Side-chain replacements in a minibinder against a MarR family regulator

The target was a MarR family DNA-binding transcriptional regulator from Pseudomonadaceae.

Target sequence: MVMDRKINVASVRMQPLDPLDPSLELLHFGFRGLTVDADRFLATLGLSRVHHRILYVIARSEEINVGDLAATLGVSKQALHRPLTHLFERELVGYTRQAGRHRFKLLVLSDSGEAVERQASELERSALREAFTATDAAGRDAWDAVMRALAERLN

Starting binder sequence: MTQEEKREISEVLMDRWLDSHAELQRRRRARRAAAGGLLEDPNEGDTPEDYRLMRIMATVDALMALLAQ

Predicted complex (target, then binder):
């Protein structure tokens, strides 16, 4: 009889090459942990994280068109086309028109789009809120400072 | 093709897609309402005009994919 070996499913054992390697890994895995529940919810609807990013920006914007959306997301209009048209086909996103010489299609969420966005964001906020119970206000401030410093490199 | 030309073409293509989609959905919704909800297939009763709208959308999808390369 061949004995089965139980291997820890936590992954391959890795050896750091630098003292900062564990922190780099925590950033990667921490983001996955932050988004996993929202991504699972979105997947039940045939949606992915990019769709939530679109819904997120539209929900928090006054008078946003496709060009503004692409610029905010940091992608070309061409790259935005497929995920955005999917949301239109699912009736999660629509548009309104402003009368006048410059005909503007301004993006809006439908009631269903608002509900999807709200649920996905609440799952992420819930995960983040739970993670913050591992620390106190000073720890949260330090985390914010580090994340801000990293985010500012995108400028 | 320049980046500016790509942006201009993409704007026209997206507008065409949106207009075509809105009309297709308006037409399908009107048929569903006229049938009192009895259609088993939500796309049942698509007409040659509906297929023309879908061809426009598919053409825009293809062109936008090429521009994204």
């Amino acid at each position: 009889m061949v004995m089965d070996r139980k291997i820890n499913v936590a992954s391959v054992r890795m050896q750091p090459l630098d003292p900062l390697d564990p922190s780099l890994e925590l950033l990667h895995f921490g983001f996955r942990g932050l988004t996993v529940d929202a991504d699972r919810f979105l997947a039940t609807l045939g949606l992915s994280r990019v769709h939530h990013r679109i819904l997120y920006v539209i929900a928090r914007s006054e008078e946003i068109n496709v060009g503004d959306l692409a610029a905010t997301l940091g992608v070309s209009k061409q790259a935005l086309h497929r995920p955005l048209t999917h949301l239109f086909e699912r009736e999660l996103v629509g548009y309104t028109r402003q009368a006048g010489r410059h005909r503007f299609k301004l993006l809006v969420l439908s009631d269903s789009g608002e509900a999807v966005e709200r649920q996905a964001s609440e799952l992420e906020r819930s995960a983040l809120r739970e993670a913050f119970t591992a620390t106190d206000a000073a720890g949260r401030d330090a985390w914010d400072a580090v994340m801000r410093a990293l985010a500012e490199r995108l400028n | 093709m320049t980046q500016e030309e790509k942006r201009e073409i993409s704007e026209v293509l997206m507008d065409r897609w949106l207009d075509s989609h809105a009309e297709l959905q308006r037409r399908r919704r009107a048929r569903r309402a006229a049938a009192g909800g009895l259609l088993e297939d939500p796309n049942e009763g698509d007409t040659p005009e509906d297929y023309r709208l879908m061809r426009i959308m598919a053409t825009v999808d293809a062109l936008m994919a090429l521009l994204a390369q």

All structures and changes in binding described here were computed, not measured.

The W17Y variant was predicted to lose much of the affinity of the starting design, which stayed the reference. W17, on the binder's first helix, had rested against target H81, T85, F88 and E89. With tyrosine, the binder could not be placed reliably. Presumably the smaller, more polar ring was a poor substitute for the broad indole.

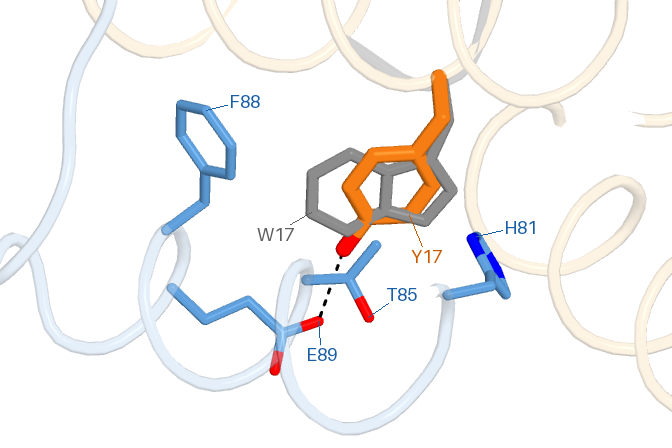
W17Y beside target H81, T85, F88 and E89, with the old side chain gray, the new one orange and target residues blue. Only one of the repeated predictions is pictured each time, with dashes for its possible hydrogen bonds; the text counts only contacts that most of the models share.

L18M, against this target, was a probable improvement. Methionine kept leucine's contacts with target F88, Y95 and K105 and also reached V66, while binder M14 picked up target L84. An unbranched, flexible chain may have fitted this largely nonpolar patch more closely. This variant became the reference.

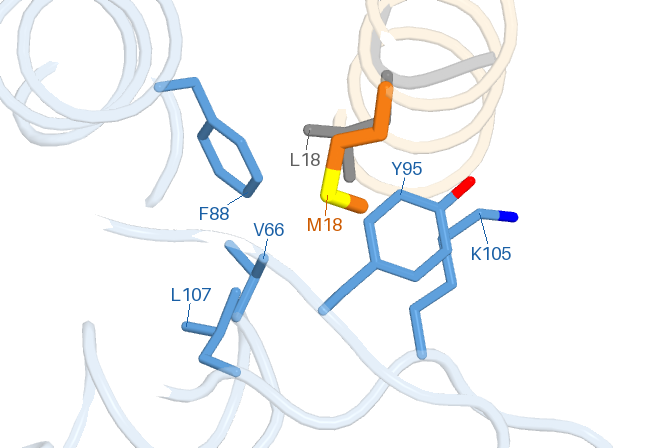
L18M among target V66, F88, Y95, K105 and L107.

The binder was next modified through R7D, and its predicted affinity rose sharply. The arginine, early in the first helix, had only grazed target K77, whereas aspartate made a backbone hydrogen bond with it. Binder K6 gained a backbone hydrogen bond to target Q78, binder M14 traded target L84 for K77, and binder M64 took over from L67 in packing against target Q78. Swapping a positive charge for a negative one beside a lysine probably helped. R7D joined L18M in the reference.

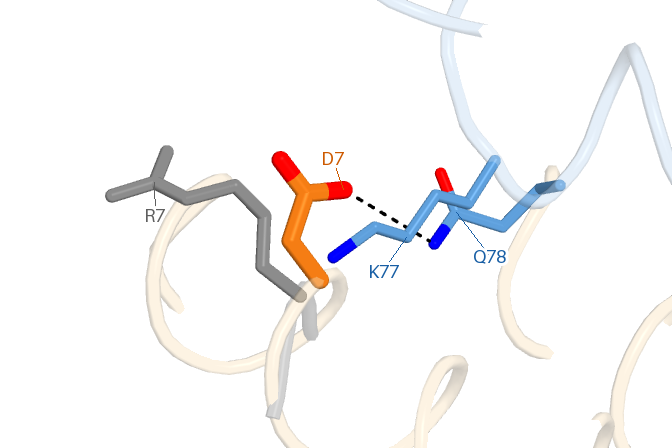
R7D near target K77 and Q78.

With M14L on the binder, modelled affinity decreased relative to the reference. Methionine, midway along the first helix, had spanned target V66, K77 and H81, but leucine reached only V66, perhaps because it is shorter and branched. Binder K6 and S10 lost their hydrogen bonds to target Q78, although binder D7 gained contacts with target S76, K77 and Q78. M14 was kept.

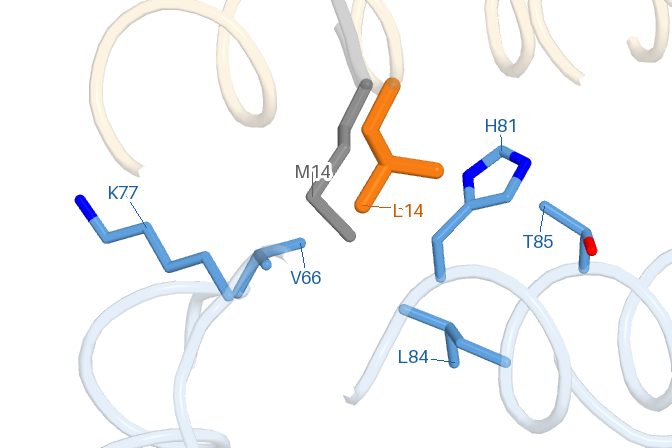
M14L with target V66, K77, H81, L84 and T85.

The M14Q variant was expected to bind far more weakly than the reference. Glutamine still touched target V66 and hydrogen-bonded to H81, but no longer packed against K77 or H81, and binder M64 lost target Q78. The new bond apparently did not repay the cost of putting an amide where a nonpolar chain had been.

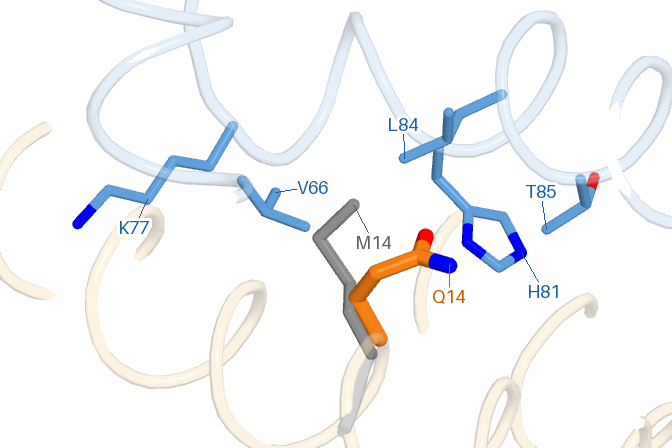
M14Q with target V66, K77, H81, L84 and T85.

A22D with P48A was a probable wash for binding. In the first helix, aspartate kept alanine's contact with target Y95 and added a hydrogen bond to it. Position 48, in the second helix, had no lasting target contact with either residue. The extra bond brought the pair no evident benefit, and neither replacement was carried forward.

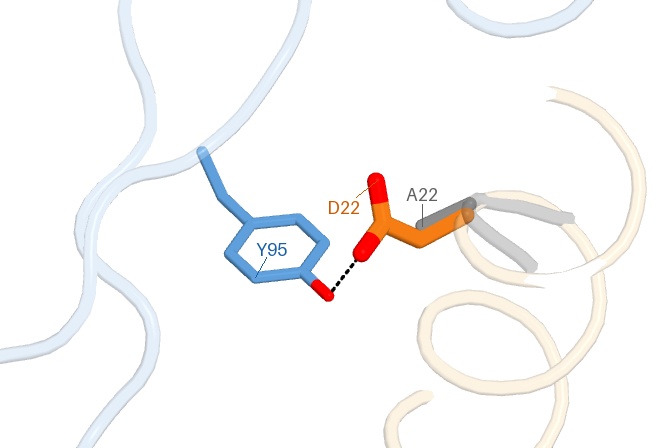
A22D next to target Y95.

R29I and D61S were made together, and computed affinity fell. Isoleucine gave up the first helix's salt bridge to target E91 and found no steady partner. Serine, on the second helix, preserved the hydrogen bond to target H81, while binder M14 and M64 lost target K77 and Q78, respectively. The missing salt bridge was a plausible cause, but neither replacement was tested alone.

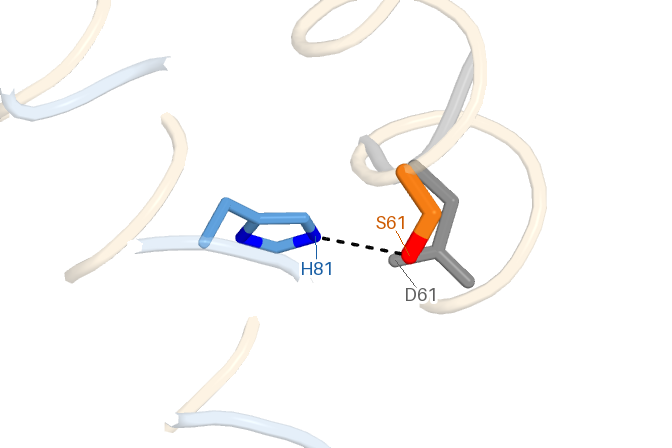
D61S next to target H81.

With K6F, predicted affinity dropped below that of the reference. The lysine's backbone hydrogen bond to target Q78 disappeared, and the phenyl ring merely brushed that residue. Binder E11 also lost its salt bridge to target K77. This polar site seemed to offer an aromatic ring little in return.

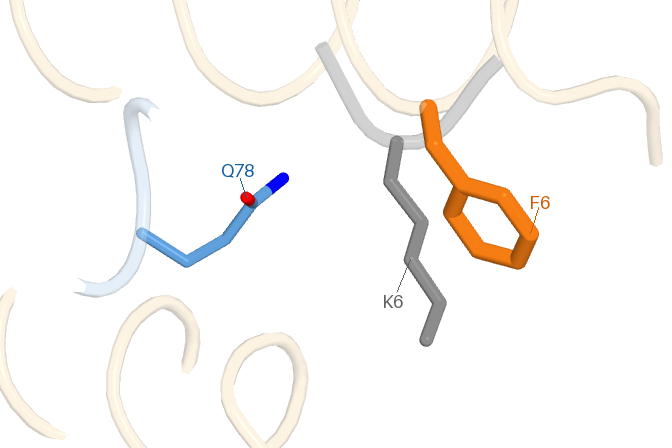
K6F beside target Q78.

The D15Q variant was predicted to lose affinity. Aspartate had formed a salt bridge from the first helix to target K105, whereas neutral glutamine hydrogen-bonded to that residue's backbone and leaned on target F104. Binder H21 gained a hydrogen bond to target Y95, but binder D19 lost its salt bridge to target R97. Charge pairing appeared to be worth more here than the new contacts.

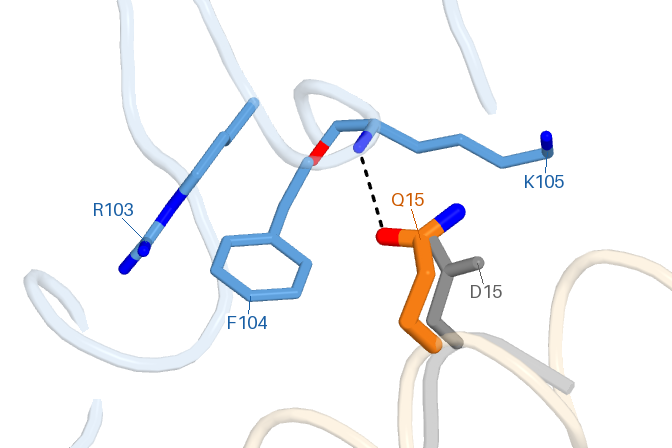
D15Q with target R103, F104 and K105.

W17F with H21K was a probable impairment, and a large one. Phenylalanine held on to target H81 and T85 but lost F88 and E89. Lysine, a helical turn along, lay against both F88 and E89, where histidine had touched F88. Together with W17Y, this suggested a need for tryptophan's full size, though H21K may have shared the blame.

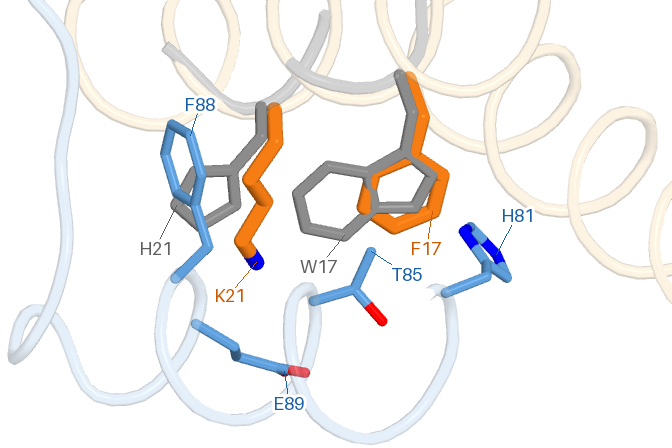
W17F and H21K against target H81, T85, F88 and E89.

The second helix was modified through D61R and L67I, and expected affinity fell steeply. Arginine exchanged the hydrogen bond to target H81 for a salt bridge with target E89, while position 67 stayed at the fringe of target Q78. On the first helix, hydrogen bonding to target Q78 shifted from binder K6 and S10 to D7. The charge reversal looked the likelier culprit, but it was not isolated.

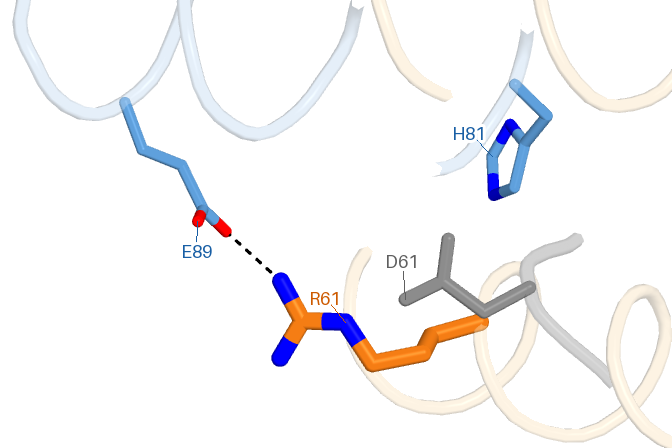
D61R with target H81 and E89.

With M14L and D15F on the binder, modelled affinity decreased greatly relative to the reference. Leucine again reached only target V66, and binder K6 and S10 again lost their bonds to target Q78. Phenylalanine lay against target R103 and K105 but could not form the salt bridge. Since M14L alone had cost less, D15F probably added to the damage.

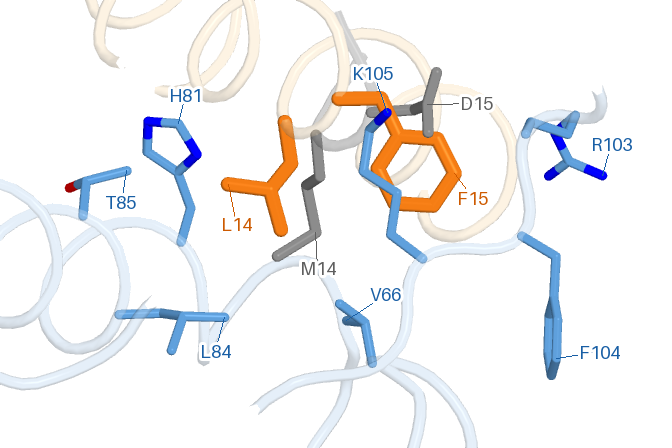
M14L and D15F with target V66, H81, R103 and K105.

The V60T variant was computed to bind more weakly. Both residues only skimmed target H81 from the second helix, so the contacts did not explain the result. Valine stayed in the reference.

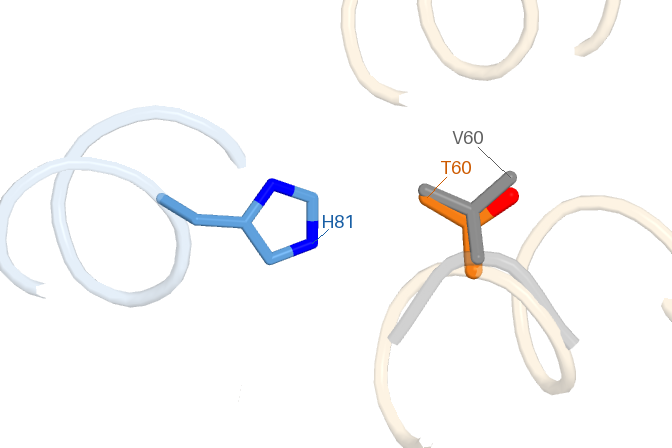
V60T near target H81.

M14Y was a probable impairment. Tyrosine retained the contacts with target V66, K77 and H81 and added hydrogen bonds to the backbone of the latter two, but neighbouring binder D15 stopped packing against target K105. The rigid, bulky ring may have been harder to accommodate than methionine.

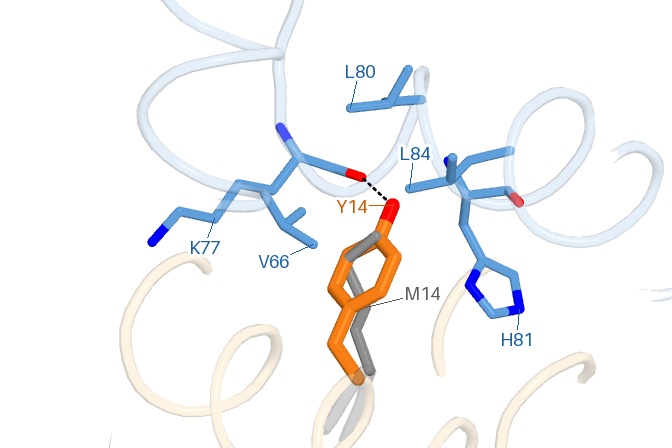
M14Y among target V66, K77, L80, H81 and L84.

D7T and D19L were introduced into the first helix, and predicted affinity fell a long way. Binder D7 had made a backbone hydrogen bond to target K77, and binder D19 had bonded to target Y95 and formed salt bridges with R97 and K105. No trustworthy bound arrangement emerged for the variant. Removing acids that faced basic residues was a likely cause, though each one's share was unknown.

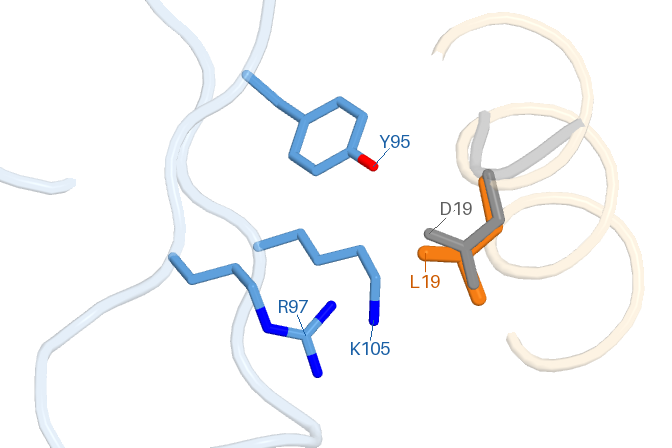
D19L with target Y95, R97 and K105.

With M64H, computed affinity was lower than that of the reference. Methionine had reached from the second helix to target Q78 and H81, and histidine kept only H81. Binder K6 and S10 lost their hydrogen bonds to target Q78 as binder D7 bonded to the nearby target backbone. A flexible, nonpolar chain seemed better able to span this site.

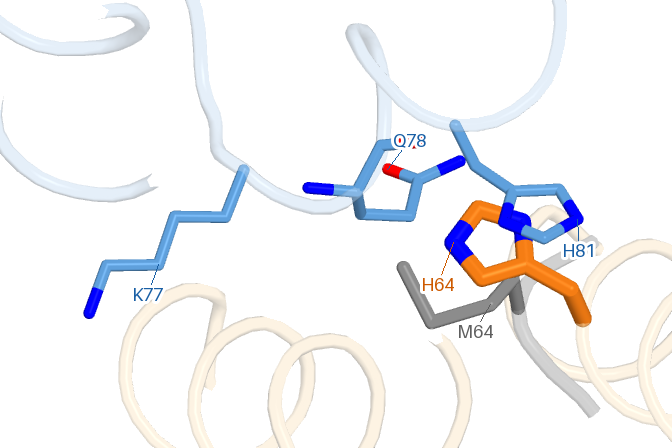
M64H beside target K77, Q78 and H81.

The variant with E11D and D46A was predicted to gain affinity, and it became the reference. The shorter acid at position 11 kept the first helix's salt bridge to target K77, although binder S10 and M14 no longer packed against that lysine. Loop position 46 had no stable target contact before or after. The contacts did not account for the gain, and neither replacement could be credited alone.

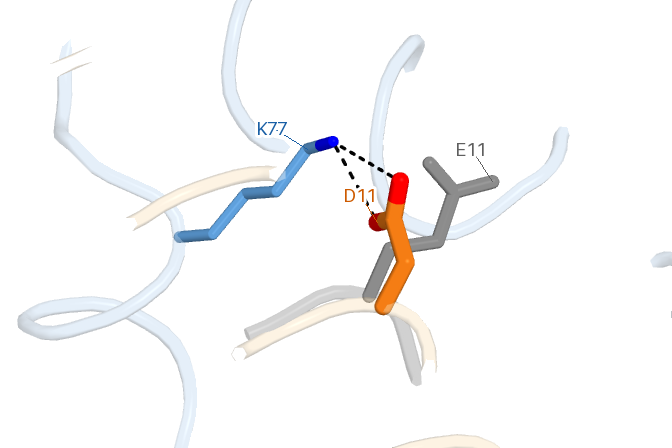
E11D next to target K77.

The best design overall carried R7D, E11D, L18M and D46A. It was predicted to bind far better than the start, with a confidently modelled interface.

Final binder sequence: MTQEEKDEISDVLMDRWMDSHAELQRRRRARRAAAGGLLEDPNEGATPEDYRLMRIMATVDALMALLAQ

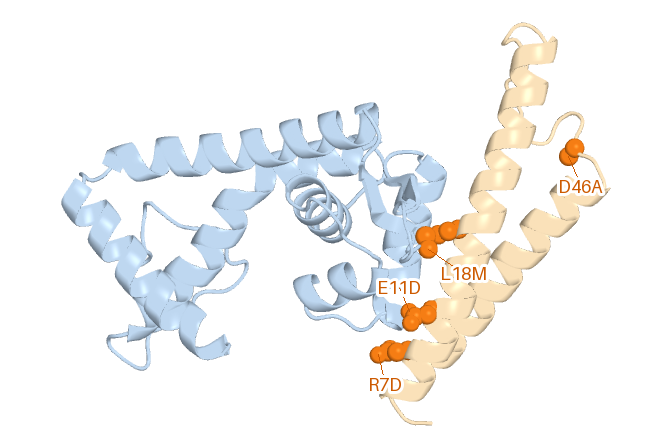
The final complex, with the target pale blue, the binder pale orange and side chains that differ from the start as orange spheres.

The predictions favored a binder whose first helix carried most of the interface around a nonpolar centre. That meant tryptophan at 17 across target H81, T85, F88 and E89, methionine at 14 against target V66 and H81, and methionine at 18 against target F88, Y95 and K105. Around that centre they favored acids facing the target's basic residues, with binder D7 and D11 at target K77, binder D15 at target K105, and binder D19 at target R97 and K105.

In support, the preferred design held target Q78 through binder K6, S10 and M64, target H81 through binder D61 and M64, and target E91 through binder R29. The predictions argued against a smaller ring at 17, leucine, glutamine or tyrosine at 14, arginine at 7, and loss of the acid at 15, as well as K6F, V60T and M64H. Changes at 19, 29 and 61 also fared poorly, though only pairs were tried. A new hydrogen bond was generally a poor trade for existing packing or charge pairing.